# Study Guide: Binder Mutations Against an S4 Domain Protein

The target is an RNA-binding S4 domain-containing protein from Rhodobacterales.

Target sequence: MSQEARLRVDKWLWQARFFKTRGLAAELVGSGQLRLNGAHVRKAAQVVKPGDTLTFPQGGRIRVIRVLGIGTRRGPAPEAQALYHDLTPEVPRDPAAPAAGPAPSRRERDRARALKRSALE

Starting binder sequence: GDDDDDEEDRKYALMLLEQTFDNYRGFYEQSKGQTRAYRIYMLEWVVGSHPYVRKKARKFKKKYPDNKEIQELIKEIFEIMKIIKKELKKLQ

Computed backbone of the complex, before any changes:
């Protein structure tokens, strides 16, 4: 039997295009915001392999990601998307609740300051 | 500080602070349409990371005292975390 490929989780997250840089992925892991198969991980050097499940915040939601493969490079988006299966559940909605806000962006940061000021009134 | 090293460190600090703010704000805003239990789950994720973030932000605040963009991002991160903690306490 062959051994399965393995890679550091910070590099894998970058390779799969969840983060713009490997350093930003490492910071998320170091902050304690990553779970690997349900357990908290703080070491960015923690290895992952196909079949592992990663749970972490990204893009304004908590992502649940099944690792399908270890790539050889940070390729274009379709190549990166082939490395994983997105298991993020549909978010339960309360029909009486206010509508969710938009996902953040750089331009949205300036708008969020204005909304925060408005919410404090 | 030194030209090249300070500029690379500054760019990294900005990227990290922007990612942190987007994450905190995104969780707060996206949680509003969710059930009470799921809102608690979402907000607890970012509250749990804040001690690490606070430590990093305070180091950047001291290293770049005259950089208005960095100082403002740090202020916004702490302010949104206060709002998140108030909301979490209300939900619990």
């Amino acid at each position: 039997m062959s051994q399965e490929a393995r890679l550091r989780v910070d590099k894998w997250l970058w390779q799969a295009r969840f983060f713009k840089t490997r350093g930003l992925a490492a910071e998320l892991v170091g902050s304690g915001q990553l779970r690997l198969n349900g357990a908290h991980v703080r070491k960015a050097a923690q290895v992952v392999k196909p079949g592992d499940t990663l749970t972490f915040p990204q893009g304004g939601r908590i992502r649940v990601i099944r690792v399908l493969g270890i790539g050889t490079r940070r390729g274009p988006a379709p190549e990166a998307q082939a490395l994983y299966h997105d298991l993020t559940p549909e978010v339960p909605r309360d029909p009486a609740a206010p509508a969710a806000g938009p996902a953040p962006s750089r331009r949205e940061r300036d708008r969020a300051r204005a909304l925060k000021r408005s919410a404090l009134e | 500080g030194d030209d090249d090293d300070d500029e690379e460190d500054r760019k990294y600090a900005l990227m990290l602070l922007e990612q942190t703010f987007d994450n905190y704000r995104g969780f707060y805003e996206q949680s509003k349409g969710q059930t009470r239990a799921y809102r608690i789950y979402m907000l607890e994720w970012v509250v749990g990371s804040h001690p690490y973030v606070r430590k990093k932000a305070r180091k950047f605040k001291k290293k770049y005292p005259d950089n208005k963009e960095i100082q403002e991002l740090i202020k916004e991160i702490f302010e949104i975390m206060k709002i998140i903690k108030k909301e979490l306490k209300k939900l619990q």

The structures and binding effects described here all come from computation, not from measurement, and whether any of these designs really binds is unknown.

## 1. Arg39 to Phe

Problem: The reference is the starting design. Arg39 lies in the binder's second helix, and the mutation is Arg39 to Phe, a charged chain exchanged for an aromatic one. How does the candidate rank?

Solution: It ranks lower than the reference, which stays in place. Neither Arg39 nor Phe39 holds a lasting contact with the target. The modelled binder does shift, and binder Glu29 loses its contact with target Gly101. These changes are too indirect to explain the result with any confidence.

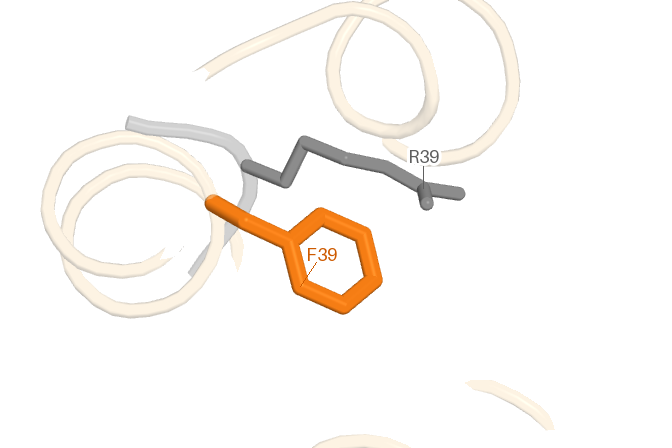
Close-up of Arg39 to Phe, with the old side chain in gray and the new one in orange; no target residue (blue) is close enough to be drawn. These views use one predicted model apiece and draw its polar contacts as dashes; the discussion ignores those that don't recur across predictions.

## 2. Tyr12 to Phe

Problem: Tyr12 sits in the binder's first helix. The mutation Tyr12 to Phe removes a hydroxyl group and keeps the aromatic ring. Is the candidate superior or inferior to the reference?

Solution: It is superior by the score, and by a large margin, so Phe12 is carried forward into a new reference. Tyr12 rests against target Gly23 and Glu27 and hydrogen-bonds to Glu27. Phe12 gives up that bond but keeps both neighbors and adds target Leu24. Elsewhere, binder Thr35 reaches target Pro92, and the Trp45 side chain hydrogen-bonds to the backbone of target Gln33. A likely reason is that a fully nonpolar ring suits Leu24 better than one carrying a hydroxyl.

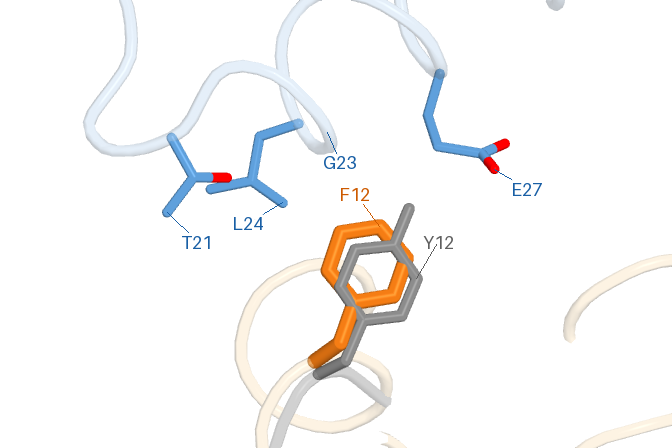
Close-up of Tyr12 to Phe, with target residues Thr21, Gly23, Leu24 and Glu27.

## 3. Met15 to Asp

Problem: Met15 is also in the first helix. Met15 to Asp replaces a flexible nonpolar chain with a short, negatively charged one. What does the prediction say?

Solution: The mutation is predicted to be neutral, or close to it, and the reference is kept. Met15 touches target Thr21 and Leu24. Asp15 still touches Leu24, loses Thr21 and forms a salt bridge with target Lys20. The attraction between opposite charges may roughly offset the nonpolar contact that is given up.

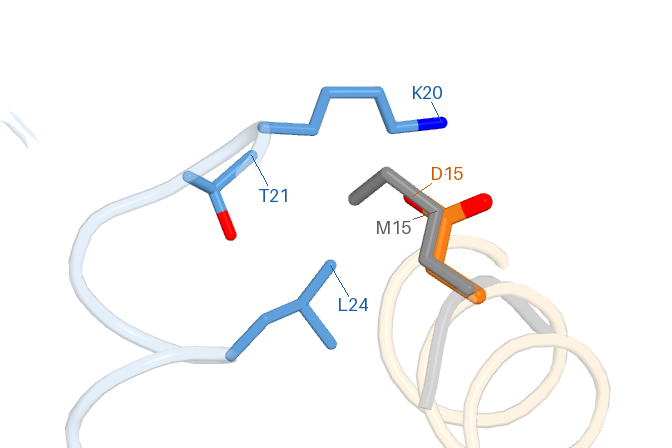
Close-up of Met15 to Asp, with target residues Lys20, Thr21 and Leu24.

## 4. Gln19 to Phe

Problem: Gln19 lies one helical turn beyond Met15. Gln19 to Phe trades a polar amide for a bulky aromatic ring. Does this improve or impair predicted binding?

Solution: It is predicted to impair binding severely, and the reference stands. The new side chain still lies against target Phe19 and Leu24, just as Gln19 does, so the direct contacts look unchanged. Around it, though, the binder shifts: Phe12 loses Leu24, and Glu29 loses Gly101. Perhaps the larger ring fits here only by displacing its neighbors.

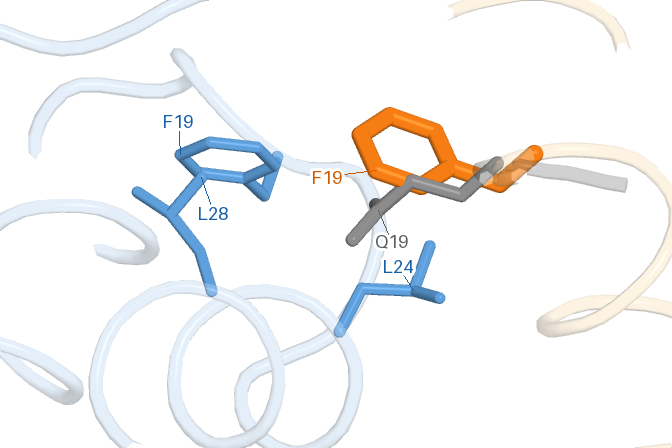
Close-up of Gln19 to Phe, with target residues Phe19, Leu24 and Leu28.

## 5. Leu16 to Met

Problem: Leu16 is in the first helix, one turn after position 12. Leu16 to Met keeps the side chain nonpolar but makes it longer and unbranched. Is this a better or poorer predicted binder?

Solution: It is a poorer predicted binder, so Leu16 remains. Leu16 covers both Leu24 and Glu27 of the target, whereas Met16 keeps only Glu27. The lost nonpolar contact with Leu24 is a plausible reason for the drop, which suggests that shape matters here as well as polarity.

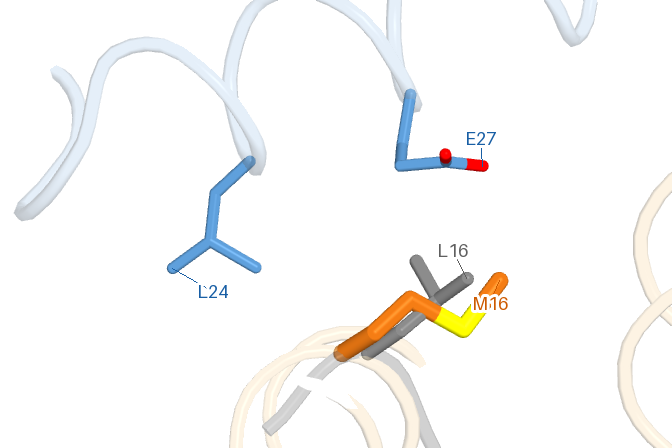
Close-up of Leu16 to Met, with target residues Leu24 and Glu27.

## 6. Leu16 to Asp

Problem: The same position now takes a negative charge through Leu16 to Asp. Where does this candidate rank?

Solution: It ranks lower than the reference, which does not change. Asp16 stays beside target Glu27 but no longer touches Leu24. Two negative charges now sit close together where a nonpolar chain had been, and their repulsion, added to the lost contact, probably counts against the mutation.

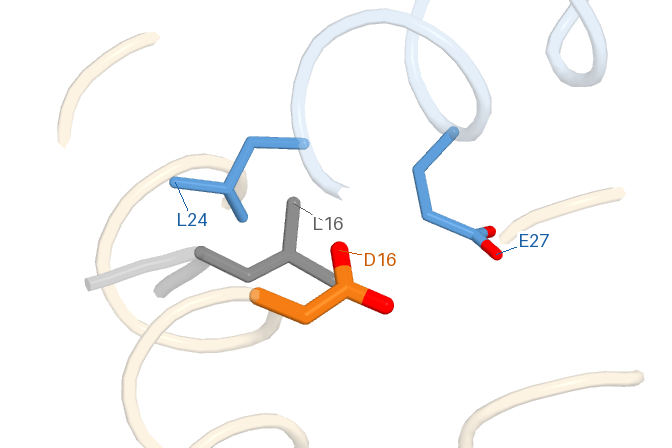
Close-up of Leu16 to Asp, with target residues Leu24 and Glu27.

## 7. Phe27 to Leu

Problem: Phe27 lies further along the first helix. Phe27 to Leu swaps an aromatic ring for a smaller, branched nonpolar chain. Is the change beneficial, neutral or deleterious?

Solution: It is predicted to be beneficial, and Leu27 joins Phe12 in the new reference. Phe27 meets target Pro57, Gly60, Arg61 and Ile62; Leu27 keeps all of these but Pro57. Meanwhile binder Trp45 gains contact with target Phe56. There are losses too: the side chains of Gln30 and Trp45 give up hydrogen bonds to the backbones of Gly101 and Gln33. The smaller side chain may simply fit this surface better, although the contacts alone do not settle the matter.

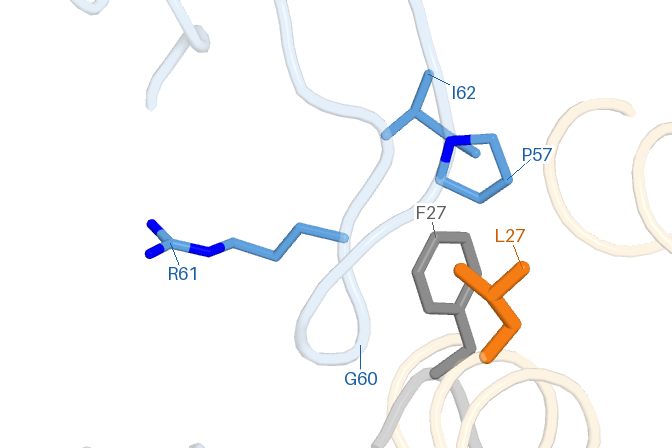
Close-up of Phe27 to Leu, with target residues Pro57, Gly60, Arg61 and Ile62.

## 8. Glu76 to Trp

Problem: Glu76 is in the binder's third helix. Glu76 to Trp replaces a negative charge with the largest aromatic side chain. Does the score move?

Solution: Hardly at all: the candidate ranks about level with the reference, which is retained. Glu76 has no lasting target contact in this reference, while Trp76 lies against target Arg111, Ala112 and Leu115. The added contacts bring no clear predicted gain, and the model does not show why.

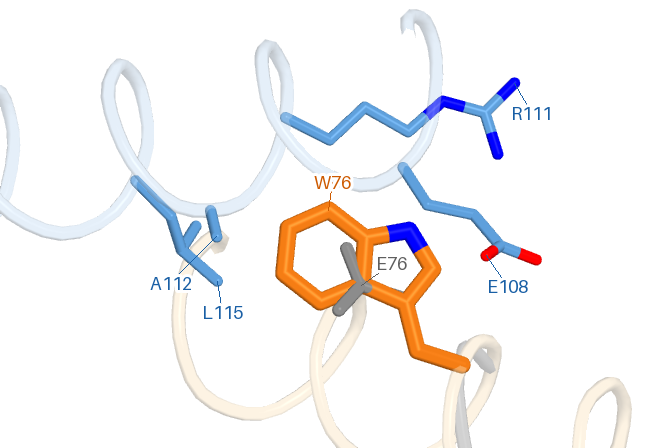
Close-up of Glu76 to Trp, with the old binder laid onto the new pose and target residues Glu108, Arg111, Ala112 and Leu115.

## 9. Asn23 to Tyr

Problem: Asn23 sits in the first helix, between positions 19 and 27. Asn23 to Tyr introduces a much larger, aromatic side chain. Is the candidate superior or inferior?

Solution: It is inferior by the score, and Asn23 is kept. Asn23 only grazes target Gln33, Pro57 and Gln58, while Tyr23 makes firmer contact with Gln33 and Pro57. The Trp45 side chain also regains a hydrogen bond to the Gln33 backbone. Against this, Gln19 loses its hydrogen bond to the backbone of Leu24, and Trp45 loses Phe56. The bulk of the new ring may disturb these neighbors more than its own contacts repay.

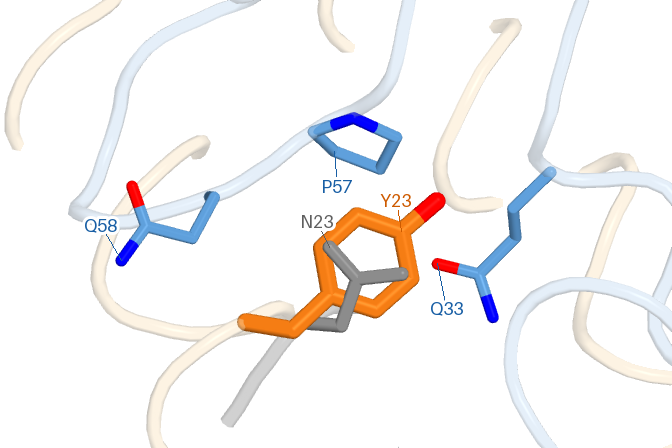
Close-up of Asn23 to Tyr, with target residues Gln33, Pro57 and Gln58.

## 10. Glu18 to Asp

Problem: Glu18 is in the first helix. Glu18 to Asp keeps the negative charge on a shorter chain. What is the predicted effect?

Solution: The mutation is predicted to be about neutral, leaving the reference as it was. Glu18 has no lasting target contact, whereas Asp18 forms a salt bridge with target Arg109 and touches Arg113. At the same time, Trp45 loses Phe56. That loss may cancel the benefit of the new charge pairing.

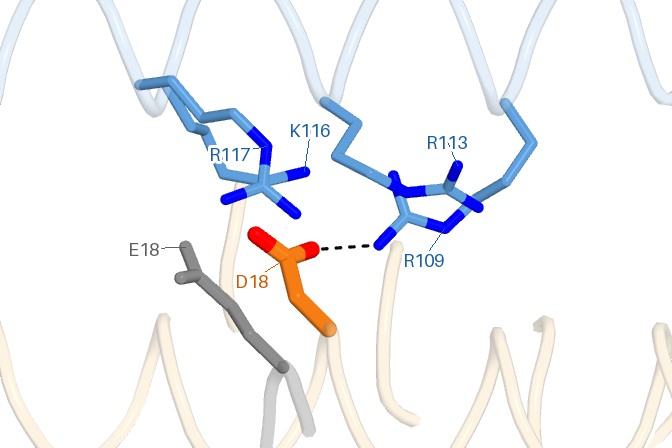
Close-up of Glu18 to Asp, with target residues Arg109, Arg113, Lys116 and Arg117.

## 11. Ile83 to Val

Problem: Ile83 belongs to the third helix. Ile83 to Val trims a nonpolar side chain slightly. Does the ranking change?

Solution: Not noticeably; the candidate scores much like the reference, which is kept. Neither side chain has a lasting contact with the target, so a near-neutral prediction is unsurprising.

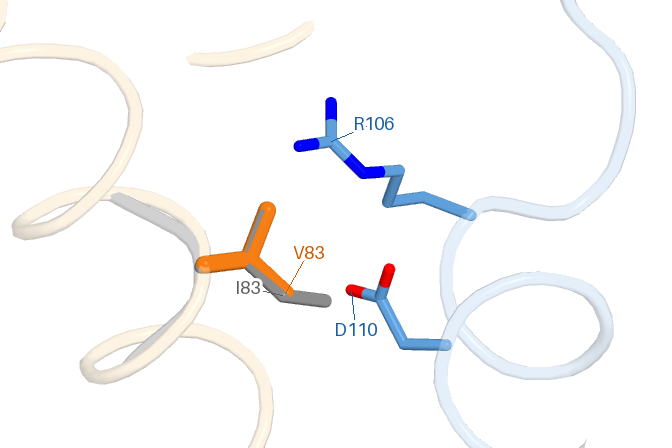
Close-up of Ile83 to Val, with the old binder laid onto the new pose and target residues Arg106 and Asp110.

## 12. Leu16 to Lys

Problem: Position 16 is tried again, this time with a positive charge: Leu16 to Lys. Could this improve predicted binding near the target's Glu27?

Solution: No, it is predicted to impair binding badly, and Leu16 stays. Lys16 remains beside Glu27 but loses Leu24. The binder also shifts, so that Phe12 loses both Leu24 and Glu27, and Tyr52 loses its hydrogen bond to Glu27. Some contacts appear in exchange: Asn23 hydrogen-bonds to Gln33, Tyr52 meets Arg42, and Lys56 rests against Glu27. It seems that a charge opposite to that of Glu27 cannot replace the nonpolar contact with Leu24.

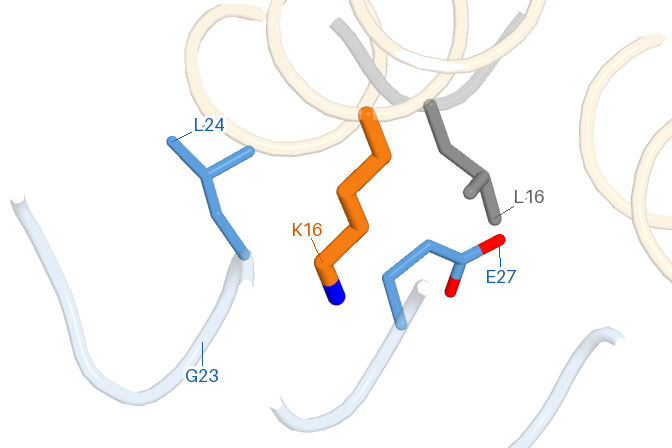
Close-up of Leu16 to Lys, with target residues Gly23, Leu24 and Glu27.

## 13. Ile83 to Thr

Problem: Ile83 to Thr puts a polar hydroxyl at the third-helix position seen earlier. How does it compare with the reference?

Solution: It ranks about equal, so the reference is unchanged. Position 83 has no lasting target contact in either form. Elsewhere, Phe21 touches target Arg109, Arg25 touches Pro104, and the Gln30 side chain hydrogen-bonds to the Gly101 backbone. Why these gains bring no clear improvement is not evident from the contacts.

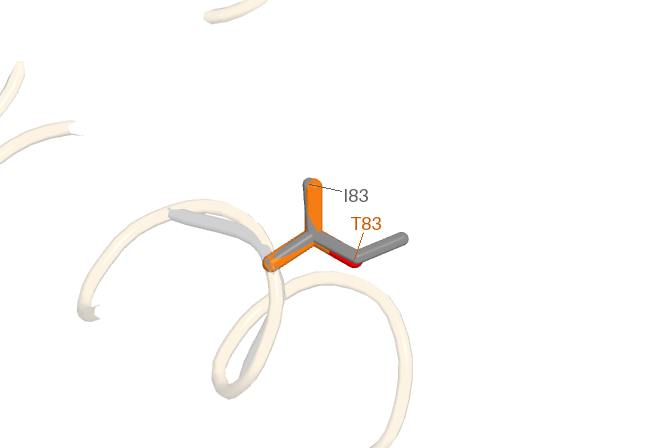
Close-up of Ile83 to Thr, with the old binder laid onto the new pose; no target residue is close enough to be drawn.

## 14. Arg25 to Trp

Problem: Arg25 is in the first helix. Arg25 to Trp exchanges a positive charge for a large aromatic ring. Better, poorer or much the same?

Solution: Much the same: the mutation is predicted to be roughly neutral and is not adopted. Arg25 makes only a slight contact with target Lys116, and Trp25 an equally slight one with Pro104. Trp45 gains a side-chain hydrogen bond to the Gln33 backbone but loses Phe56. With so little contact at position 25 itself, a small effect is reasonable.

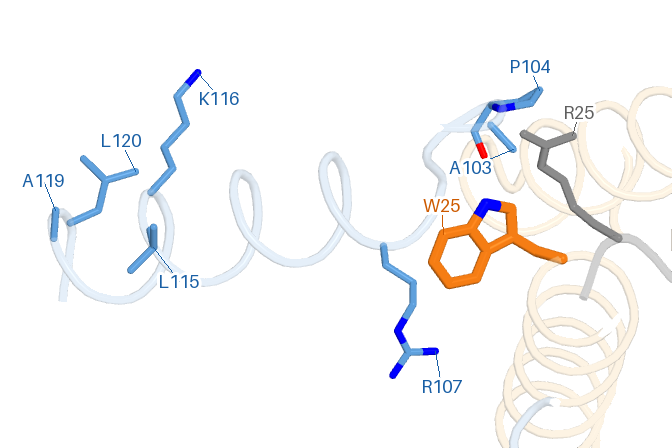
Close-up of Arg25 to Trp, with target residues Ala103, Pro104, Arg107, Leu115, Lys116, Ala119 and Leu120.

## 15. Asp22 to Tyr

Problem: Asp22, another first-helix residue, becomes aromatic through Asp22 to Tyr. Is this predicted to help or harm?

Solution: Neither, to any clear degree. The candidate ranks close to the reference, which remains. Asp22 brushes target Lys116, and Tyr22 has no lasting contact. The binder's modelled position shifts, yet the score hardly responds, perhaps because there was little contact here to lose.

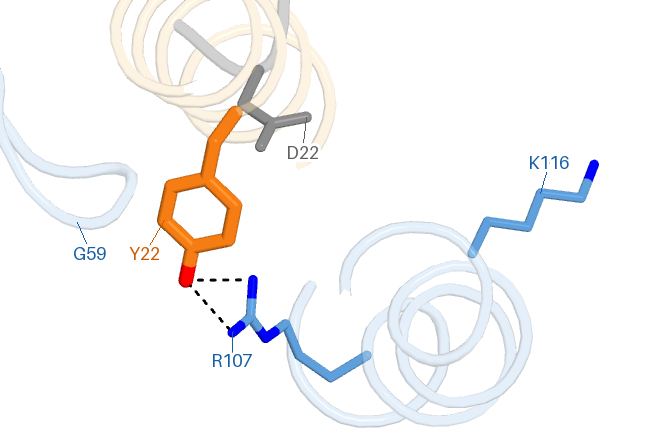
Close-up of Asp22 to Tyr, with target residues Gly59, Arg107 and Lys116.

## 16. Arg25 to Gln

Problem: Arg25 to Gln removes the positive charge but keeps a polar side chain. Where does the candidate land?

Solution: It lands about level with the reference, and Arg25 is retained. A faint contact with Lys116 gives way to a faint one with Pro104, as it does with Trp. The charge at this position therefore appears to matter little to the prediction.

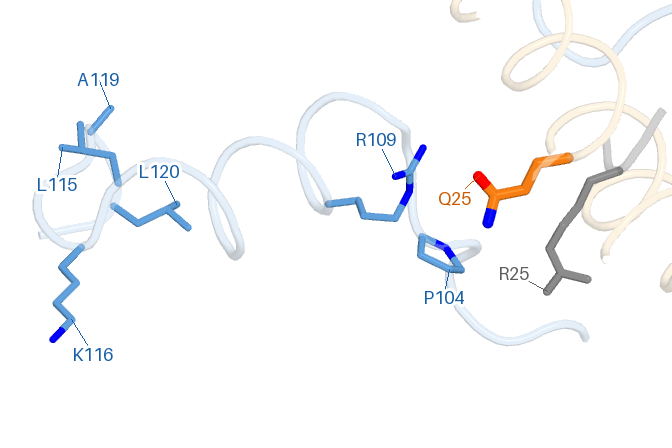
Close-up of Arg25 to Gln, with target residues Pro104, Arg109, Leu115, Lys116, Ala119 and Leu120.

## 17. Glu76 to Asp

Problem: At third-helix position 76, Glu76 to Asp shortens the side chain while preserving its charge. What does the score show?

Solution: It shows no clear difference, and the reference holds. Neither Glu76 nor Asp76 keeps a lasting contact with the target, which fits a mutation predicted to be close to neutral.

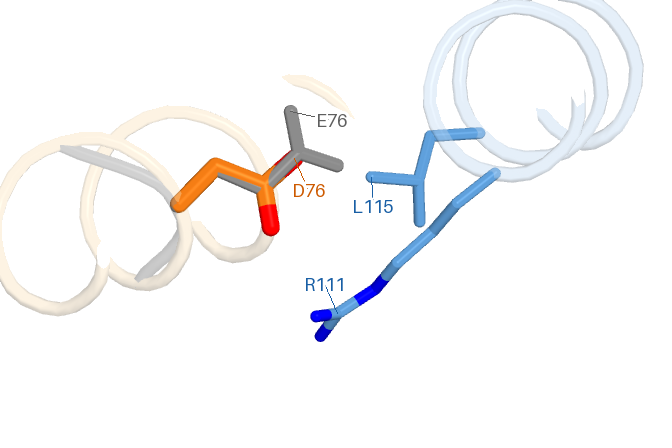
Close-up of Glu76 to Asp, with the old binder laid onto the new pose and target residues Arg111 and Leu115.

## 18. Asn23 to Ser

Problem: Asn23 to Ser makes this first-helix side chain smaller while leaving it polar. Is the candidate superior to the reference?

Solution: No, but it is not clearly inferior either; the two score about the same, and Asn23 is kept. Ser23 lightly touches Gln33 and Pro57, losing only the slight contact with Gln58. A small polar residue seems to be tolerated here.

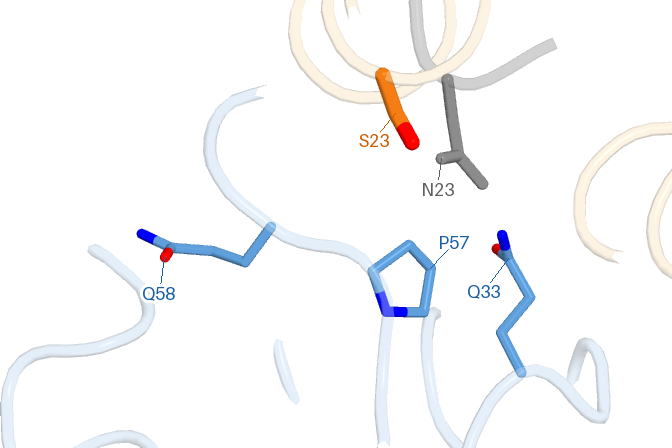
Close-up of Asn23 to Ser, with target residues Gln33, Pro57 and Gln58.

## 19. Trp45 to Gln

Problem: Trp45 is in the second helix. Trp45 to Gln replaces a broad aromatic side chain with a smaller polar one. What happens to predicted binding?

Solution: Predicted binding is impaired, and Trp45 stays in the reference. Trp45 spans target Gln33, Arg35, Thr55, Phe56, Pro57 and Ile62, and its backbone hydrogen-bonds to Gln33. Gln45 retains only the contact with Ile62. The smaller, polar chain probably cannot cover the surface that the large ring does.

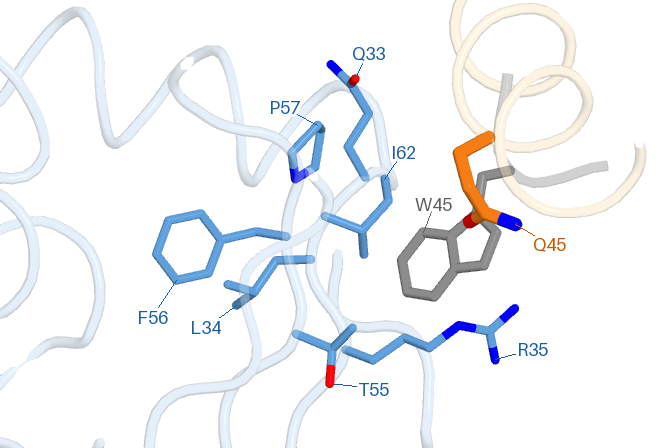
Close-up of Trp45 to Gln, with target residues Gln33, Leu34, Arg35, Thr55, Phe56, Pro57 and Ile62.

## The Final Design

The best design overall is the reference carrying two mutations, Tyr12 to Phe and Phe27 to Leu. It ranks far above the starting design by the score.

Final binder sequence: GDDDDDEEDRKFALMLLEQTFDNYRGLYEQSKGQTRAYRIYMLEWVVGSHPYVRKKARKFKKKYPDNKEIQELIKEIFEIMKIIKKELKKLQ

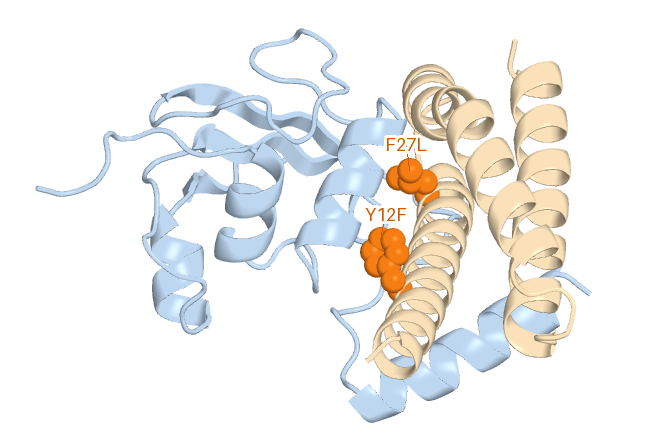
The whole final complex, with the target in pale blue, the binder in pale orange and the side chains that differ from the start shown as orange spheres.

## What This Target Wants from a Binder

The predictions favor a nonpolar first-helix face against target Leu24 and Glu27. Position 12 favors Phe over Tyr. Position 16 favors Leu: Met, Asp and Lys all lose Leu24 and all rank lower, Lys by the most. Position 19 favors Gln over the bulkier Phe. Position 27 favors Leu over Phe, beside Gly60, Arg61 and Ile62.

In the second helix, position 45 favors a broad aromatic side chain, since Trp spans the surface from Gln33 to Ile62 and Gln does not. Tyr52 and Lys56 both engage Glu27 in the final model, but neither was mutated, so their importance is untested.

Other positions are more forgiving. Position 15 accepts Met or Asp, and position 23 accepts Asn or Ser but not the larger Tyr. The changes tried at 18, 22, 25, 76 and 83 make little predicted difference, even where they add contacts. What to avoid, then, is charge at position 16, extra bulk at 19 or 23, and the loss of Trp45. Phe at position 39 is also disfavored, for reasons the contacts leave unclear.